The target is a putative quinol monooxygenase from Pseudonocardia sp.

Target sequence: MFDSPTPPTLLAKLTALPGKDNEVAALLAELAQEVRAEPGNVVFTVHRLRDDQNVFLVYEVYEDEHAFRAHMSTTHGLTFNERIETLVEGGASQLTWLTSNDT

Starting nanobody, numbered sequentially along the chain: QVQLVESGGGSVQAGGSLRLSCAASGNTSIIKSVGWFRQAPGKEREGVAALRTRSGRTYYADSVKGRFTVSLDNAKNTVYLQMNSLKPEDTALYYCAALIFYVSLLDLREEDFHYWGQGTQVTVSA

The two are predicted to dock like this:
Amino acid sequence: MFDSPTPPTLLAKLTALPGKDNEVAALLAELAQEVRAEPGNVVFTVHRLRDDQNVFLVYEVYEDEHAFRAHMSTTHGLTFNERIETLVEGGASQLTWLTSNDT
Amino acid sequence: QVQLVESGGGSVQAGGSLRLSCAASGNTSIIKSVGWFRQAPGKEREGVAALRTRSGRTYYADSVKGRFTVSLDNAKNTVYLQMNSLKPEDTALYYCAALIFYVSLLDLREEDFHYWGQGTQVTVSA
């Protein structure tokens, strides 16, 4: 995982607990502004499922493994993770690592 | 680098108890969660329990709920798995594993965990 030869690319899924979807949405909007300002972030786009407003999908791309490790230690990321722990199923996102099929 | 060392395995009769230890060393500040996994002979490795190190929240597989308890001693950088009311079906090689991202622990997916111990054998006889 840490020796990936390609830009780290992932899909993060968050499922808000009942009644918490708007709070999670607001926290994700705030986080997105901070993450997009990271020097090594290439993509950070937040989506919700059309048929289930509790489910959020975040598509993320970082320049390299160093950039992703820097992302993991940001204050804004750590603060976000503390705030959502009681708001989403499992206390965090579920991560799926991706390989590009287009390049 | 993070190193994990399990201890406390052994043999016990059904209905007995054992406590496993997972001592963490190295760059332990990056650890977000510690999980316990087990692999019985001829079976796939499965998640048993996990603990979020900052909040202390715990997660358990249905097969062990009410019988197993995971806990953390921050001063010793050690996570414990207290196993009570042991059954022969609990016989397995038990591993601890560390996760360095904030990832959902509902499914206890082994692919989410980055660092693994060597395993400690637990044998429960009828």
């Amino acid at each position: 995982m840490f020796d990936s030869p390609t830009p780290p690319t992932l899909l993060a899924k968050l499922t808000a607990l009942p009644g918490k979807d708007n709070e999670v949405a607001a926290l994700l909007a705030e986080l997105a502004q901070e993450v997009r300002a990271e020097p090594g972030n290439v993509v950070f786009t937040v989506h919700r499922l059309r048929d289930d407003q509790n489910v959020f999908l975040v598509y993320e791309v970082y320049e390299d493994e160093h950039a992703f490790r820097a992302h993991m230690s940001t204050t804004h990321g750590l603060t976000f993770n503390e705030r959502i722990e009681t708001l989403v199923e499992g206390g965090a996102s579920q991560l799926t690592w991706l390989t590009s099929n287009d390049t | 680098q993070v190193q994990l060392v399990e201890s406390g395995g052994g043999s016990v009769q059904a209905g007995g108890s054992l406590r496993l230890s997972c001592a963490a060393s190295g760059n332990t500040s990056i650890i977000k969660s510690v999980g316990w996994f087990r692999q019985a002979p001829g079976k796939e490795r499965e998640g048993v329990a996990a603990l979020r190190t900052r909040s202390g929240r715990t997660y358990y597989a249905d097969s062990v709920k009410g019988r197993f308890t995971v806990s953390l001693d921050n001063a010793k950088n050690t996570v414990y798995l207290q196993m009570n009311s042991l059954k022969p079906e609990d016989t397995a090689l038990y591993y601890c594993a560390a996760l360095i991202f904030y990832v959902s622990l509902l499914d206890l997916r082994e692919e989410d965990f980055h660092y693994w111990g060597q395993g400690t054998q637990v044998t429960v006889s009828a």

All structures and outcomes here are computed, and no effect on binding has been tested by experiment.

## Variant 1: Y102→R

The binder's Y102, in CDR3, rests against target N81. With Y102→R, the variant ranks worse than the starting design. The model finds no reliable placement for it, which suggests that a flexible, charged chain is a poor substitute for the ring.

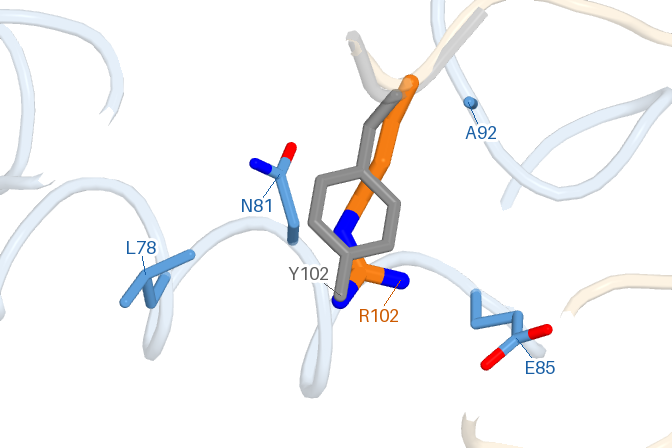
Y102→R laid onto the earlier design's pose, with the old side chain gray, the new one orange, and target L78, N81, E85 and A92 blue. Here and below, any dashes link polar atoms that lie close in one sampled model; some don't hold up in repeat predictions, and the text doesn't count them.

## Variant 2: H114→F

H114→F replaces a CDR3 histidine that touches target F2. The swap is expected to hurt. Pairing two phenyl rings is chemically plausible, but the complex becomes uncertain and offers no contacts to explain the loss.

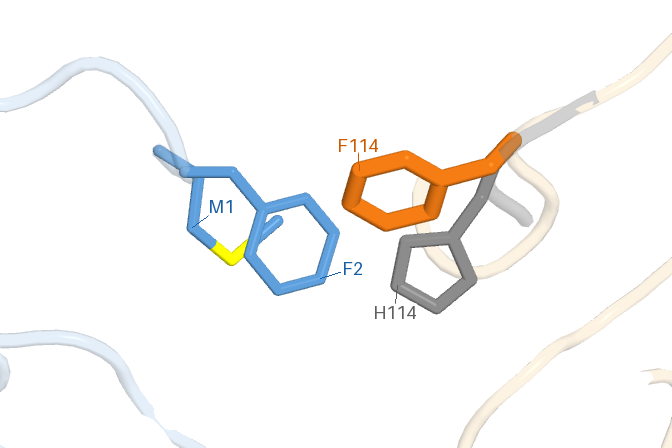
H114→F beside target M1 and F2.

## Variant 3: R109→P

In CDR3, R109 lies against target Q94 and hydrogen-bonds to the backbone of L95. Predicted affinity decreases with R109→P, and no clear binding mode emerges. Proline has neither arginine's reach nor its hydrogen-bond donors, so it probably cannot hold this target strand.

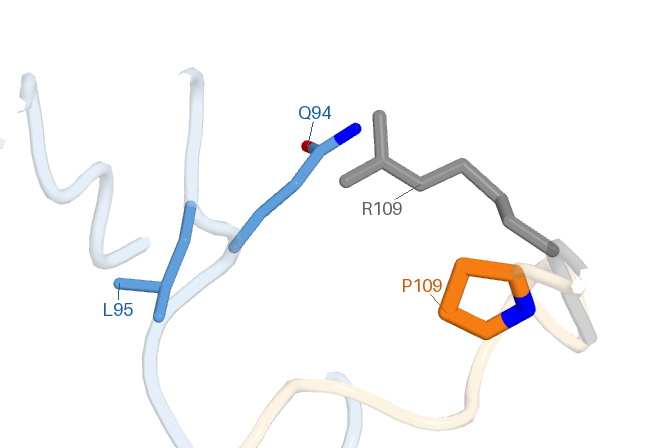
R109→P with target Q94 and L95.

## Variant 4: L106→Q

L106→Q puts a neutral amide in place of a CDR3 leucine that contacts E89, in a target loop. By the model, this variant is less likely to bind. Its placement is unresolved; glutamine may give up nonpolar contact without gaining a strong attraction in return.

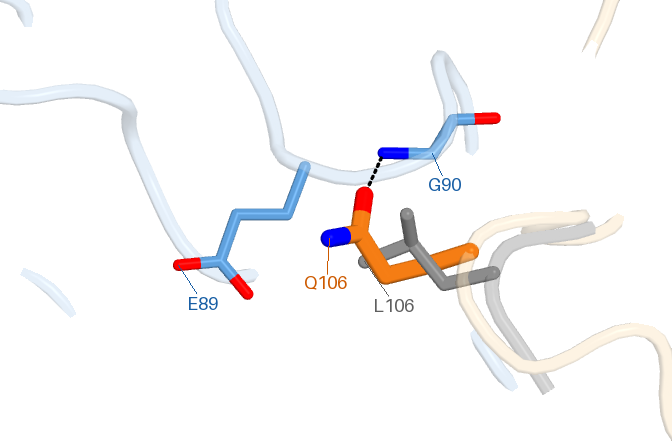
L106→Q near target E89 and G90.

## Variant 5: R54→G

R54→G removes the CDR2 side chain that forms a salt bridge with E82 on a target helix. It ranks worse, so the starting nanobody remains the best design so far. No dependable complex is predicted, plausibly because glycine both erases the charge pair and loosens the loop.

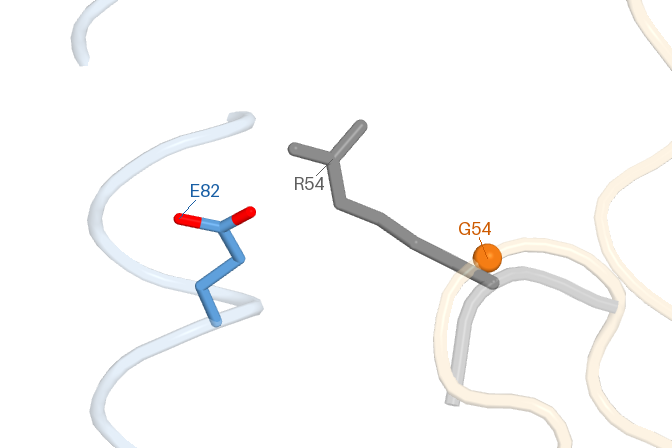
R54→G next to target E82.

## Variant 6: L99→T

L99→T alters a CDR3 residue with no lasting contact to the target. Predicted affinity increases greatly, and the swap is carried forward. T99 makes no stable contact either, and binder S104 stops touching target Q94, so the contacts do not explain the gain. The smaller, polar residue may act through the shape of CDR3.

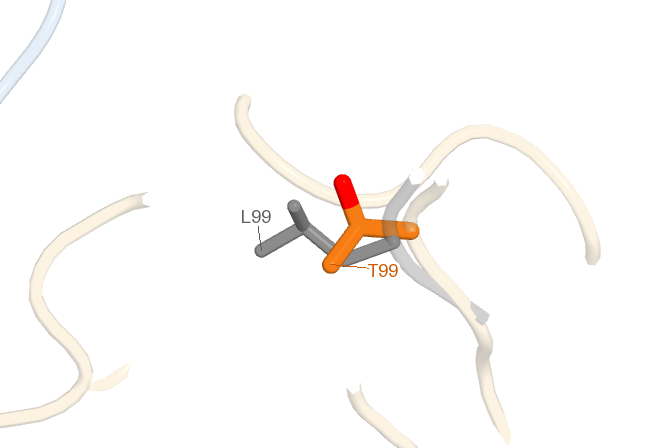
L99→T, with no target residue near enough to be drawn.

## Variant 7: Y102→H + S104→N

Y102→H + S104→N changes two CDR3 residues. In the best design so far, Y102 touches target L78 and N81, while S104 meets G90 and shares a backbone hydrogen bond with S93. The pair ranks far worse and leaves the binding geometry unsettled. A smaller ring at 102 or extra bulk at 104 could be responsible.

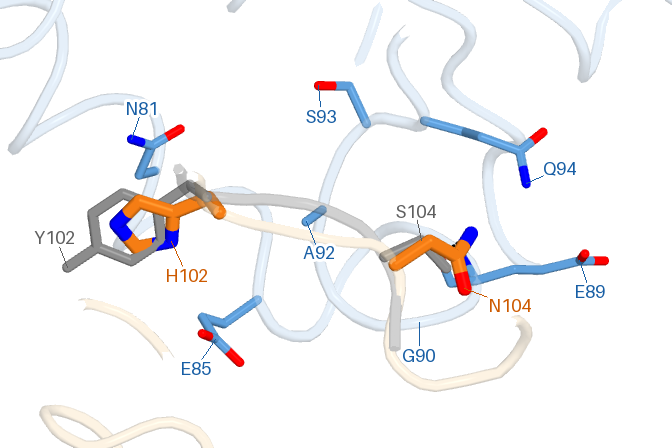
Y102→H + S104→N among target N81, E85, E89, G90, A92, S93 and Q94.

## Variant 8: R52→K + R57→Y

Two CDR2 arginines change in R52→K + R57→Y. R52 forms a salt bridge with target E85 and a hydrogen bond to the G90 backbone, and R57 leans on E85. Together the swaps are expected to hurt badly.

The binder shifts. K52 touches target E85 and G91 without the salt bridge, while Y57 contacts E89 and G90 and bonds to the G90 backbone. Some contacts form elsewhere, but binder Y59 loses target G90 and binder F101 loses target F68. The new contacts apparently fail to repay the disrupted network.

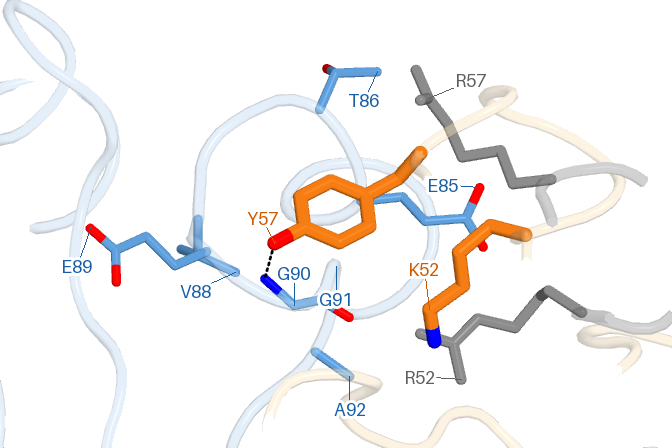
R52→K + R57→Y with target E85, T86 and V88 through A92.

## Variant 9: Y59→I + D107→N

Y59 in CDR2 touches target G90 and hydrogen-bonds to its backbone, and D107 in CDR3 hydrogen-bonds to target Q94. With Y59→I + D107→N, the nanobody is far less likely to bind, by the model, and cannot be placed reliably. Losing the tyrosine's ring and hydroxyl is one possible cause, although losing the charge at 107 may also matter.

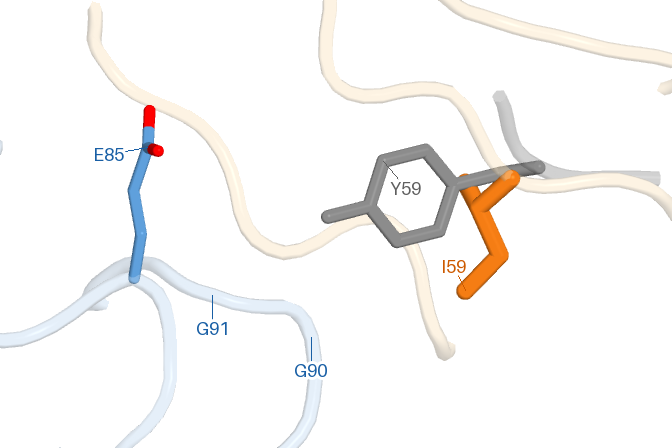
Y59→I beside target E85, G90 and G91.

## Variant 10: T28→I + L106→K

T28→I + L106→K combines a CDR1 position that has no persistent target contact with the CDR3 leucine, which now only grazes target E89 and G90. The variant ranks better, and both swaps join T99 in the best design so far.

I28 stays out of regular contact, whereas K106 lies against target E89 and forms a salt bridge with it. Binder S104 regains target Q94 as binder D107 loses its bond there. The charge pair is an appealing explanation, but this variant does not separate the two swaps.

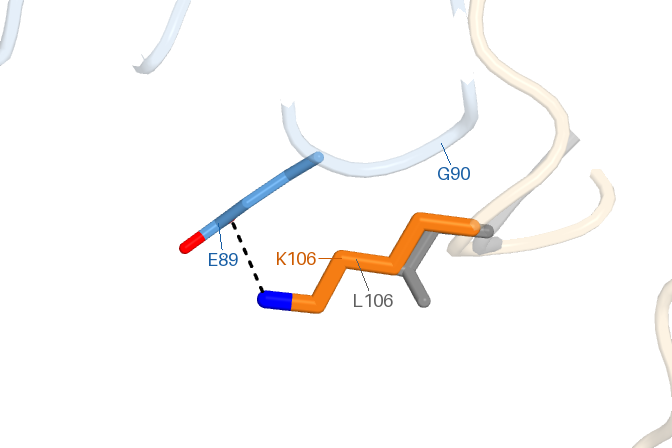
L106→K with target E89 and G90.

## Variant 11: R109→Q

R109→Q shortens and neutralizes the residue that reaches target Q94 and the L95 backbone. Predicted affinity decreases. Q109 keeps no consistent contact with the target, so hydrogen-bonding ability alone seems insufficient without arginine's length or charge.

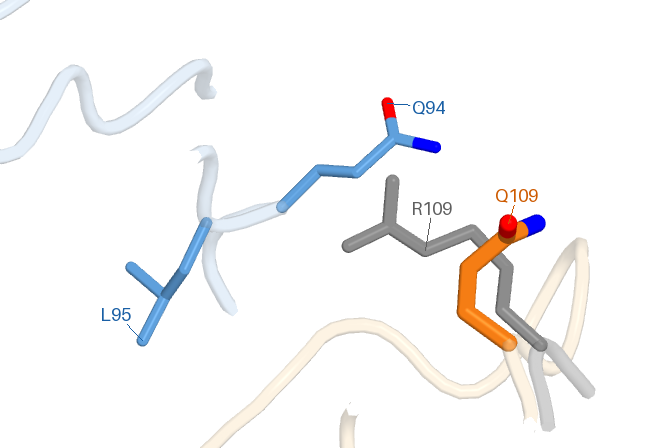
R109→Q near target Q94 and L95.

## Variant 12: R109→G

R109→G removes the same side chain from its place against target Q94 and L95. This variant ranks far worse, with no well-defined complex. The loss of the strand contacts is probably compounded by added flexibility in CDR3.

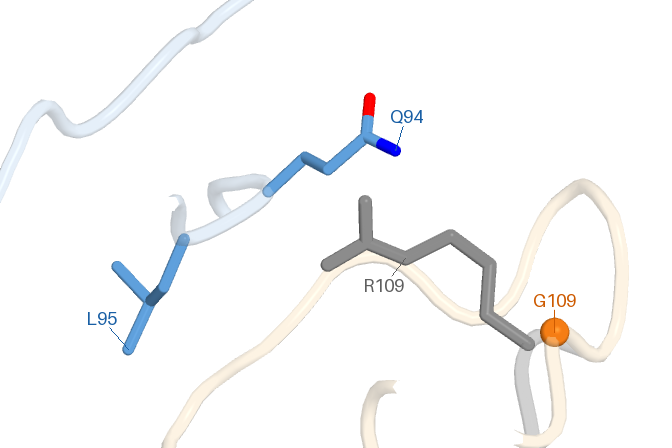
R109→G alongside target Q94 and L95.

## Variant 13: Y102→Q + S104→F

Y102→Q + S104→F takes away the ring that touches target L78 and N81, and adds one where serine sits against G90, S93 and Q94. Predicted affinity decreases sharply, and the binder's position becomes uncertain. Lost helix contact and crowding at the target strand are both plausible causes.

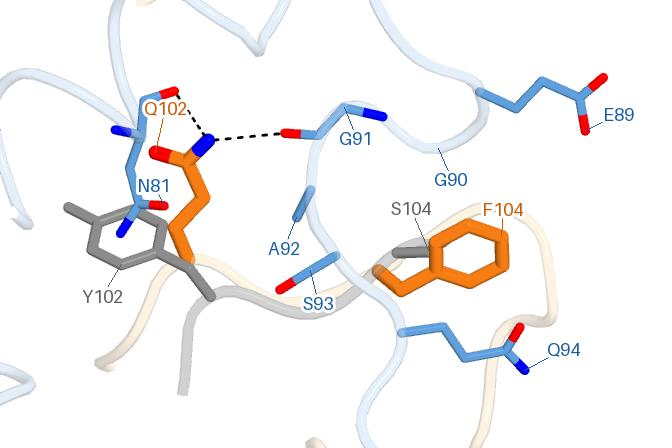
Y102→Q + S104→F with target N81 and E89 through Q94.

## Variant 14: V103→W

The small CDR3 residue V103 nestles against target L95. V103→W is expected to hurt severely. The model gives no trustworthy arrangement, and a likely reading is that tryptophan, though also hydrophobic, is too large for the space.

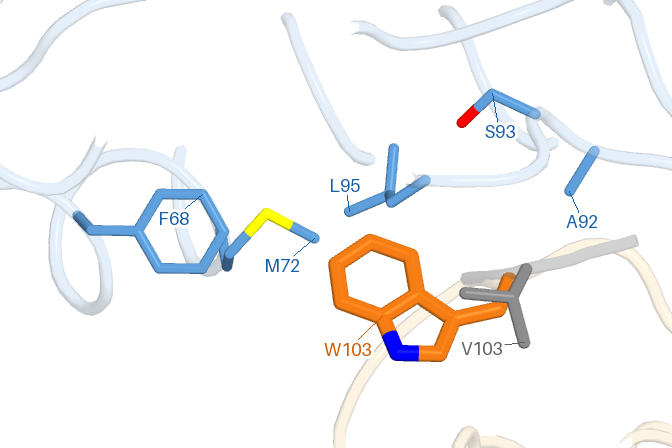
V103→W amid target F68, M72, A92, S93 and L95.

## Variant 15: Y102→L

Y102→L substitutes a branched aliphatic chain for the ring against target L78 and N81. The model rates this variant much less likely to bind. L102 keeps N81 and picks up A92, but no longer reaches L78. This part of the target seems to favor tyrosine's long, flat shape, or its hydroxyl, over hydrophobicity alone.

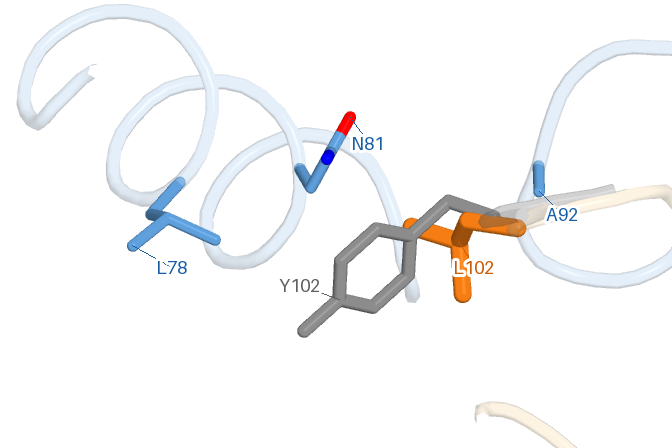
Y102→L beside target L78, N81 and A92.

## Variant 16: S104→V

S104→V changes only the serine that touches target G90 and Q94 and pairs backbones with S93. The result ranks far worse and has no settled placement. Backbone pairing requires a close approach, which valine's branch may obstruct, consistent with the earlier paired swaps that enlarge this residue.

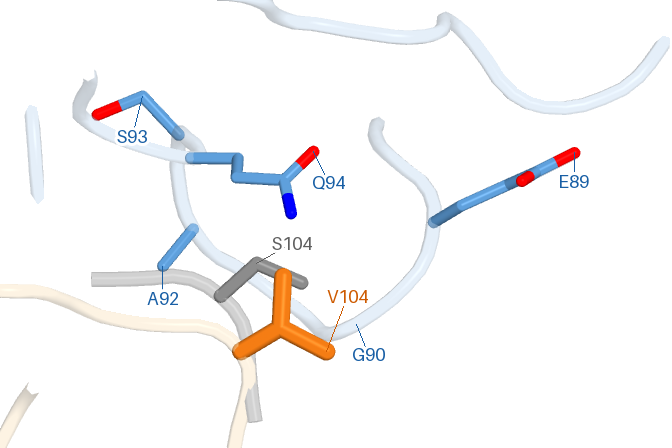
S104→V with target E89, G90, A92, S93 and Q94.

## Variant 17: K106→N

K106→N exchanges the lysine that forms a salt bridge with target E89 for a short, neutral amide. Predicted affinity decreases steeply. N106 touches G90 instead, and binder S104 and R109 no longer rest on target Q94, although binder D107 bonds to it again. Since I28 is still present, the result supports a contribution from lysine itself, probably through its charge and reach.

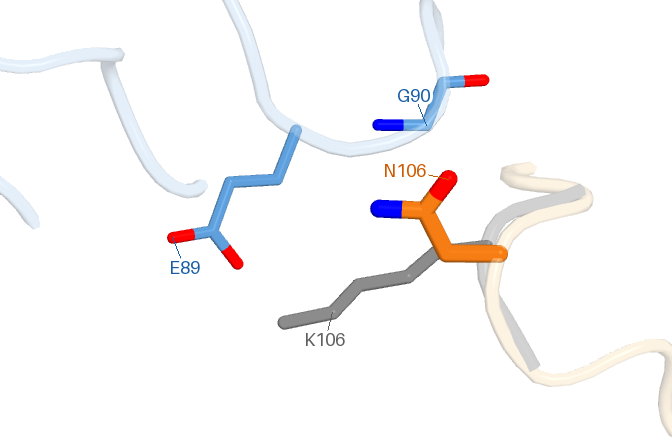
K106→N next to target E89 and G90.

## Variant 18: R52→K + F101→M

R52→K + F101→M affects both CDR2 and CDR3. R52 pairs with target E85 and bonds to the G90 and G91 backbones, while F101 sits among target F2, F68, M72, L95 and W97. The combination is expected to hurt greatly, and no convincing complex results. Lysine may not reproduce arginine's fan of hydrogen bonds, and methionine may fill the hydrophobic pocket poorly; their shares cannot be separated.

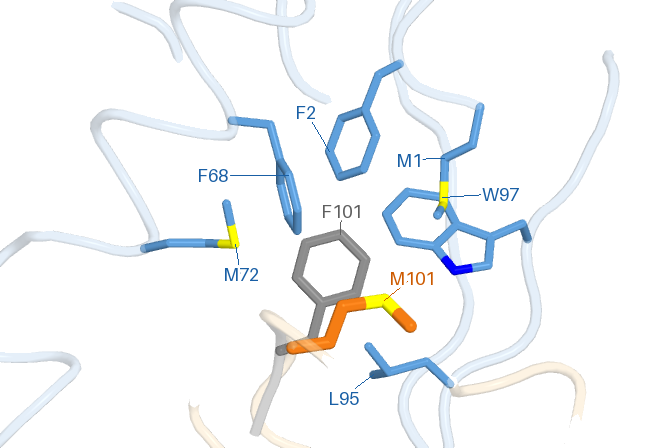
F101→M laid onto the earlier design's pose, with target M1, F2, F68, M72, L95 and W97.

## Variant 19: F101→Y

F101→Y adds a hydroxyl to the ring surrounded by target F2, F68, M72, L95 and W97. By the model, the variant is more likely to bind, and the swap is kept. Y101 touches the same residues, so the aromatic fit appears preserved, but the contacts do not reveal what the hydroxyl adds.

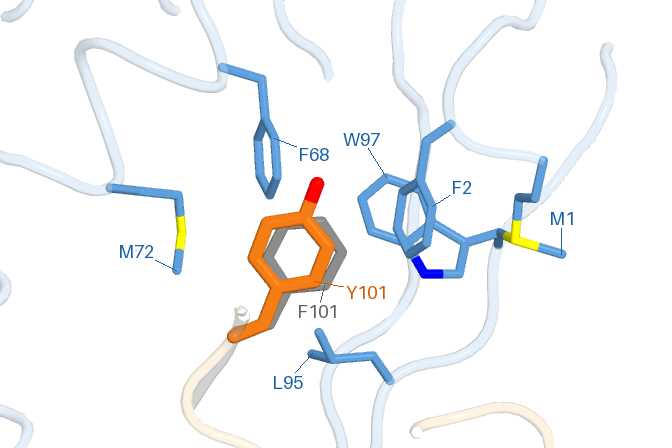
F101→Y among target M1, F2, F68, M72, L95 and W97.

## What the predictions favor

The best design overall carries T28→I + L99→T + F101→Y + L106→K. It ranks far better than the start, and its interface is modeled with confidence.

Final sequence: QVQLVESGGGSVQAGGSLRLSCAASGNISIIKSVGWFRQAPGKEREGVAALRTRSGRTYYADSVKGRFTVSLDNAKNTVYLQMNSLKPEDTALYYCAATIYYVSLKDLREEDFHYWGQGTQVTVSA

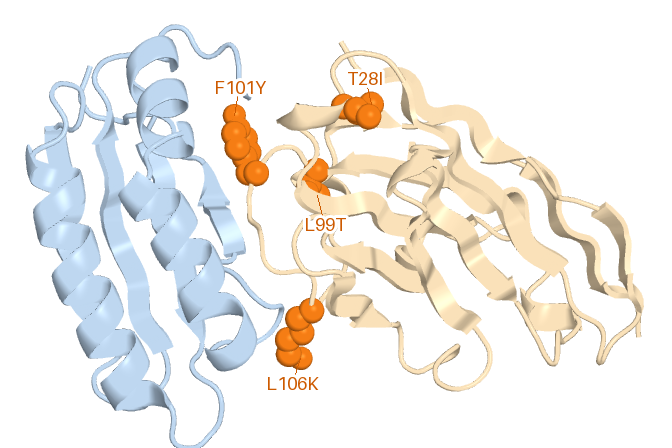
The final complex, with the target pale blue, the binder pale orange, and side chains that differ from the start as orange spheres.

In the binder's CDR3, the predictions favor a close match of shapes. Position 101 suits an aromatic ring, preferably tyrosine, in the target's hydrophobic pocket. Tyrosine is favored at 102 against target N81, and compact valine at 103 against L95. A small serine at 104 appears to let the backbone pair with target S93. Farther along, arginine at 109 reaches the target's Q94 and L95, and histidine at 114 is preferred to phenylalanine beside target F2.

The target's acidic residues call for long, positive side chains: binder R52 opposite E85, R54 opposite E82, and K106 opposite E89, although that last pair touches without a salt bridge in the final model. Binder R57 and Y59 add contacts with target E85 and G90, but these two, like R52, are changed only in paired swaps. Threonine at binder position 99 is strongly favored over leucine, presumably for an indirect reason.

The predictions argue against enlarging binder positions 103 or 104, replacing the tyrosine at 102, or putting short, neutral residues at 54, 106 or 109.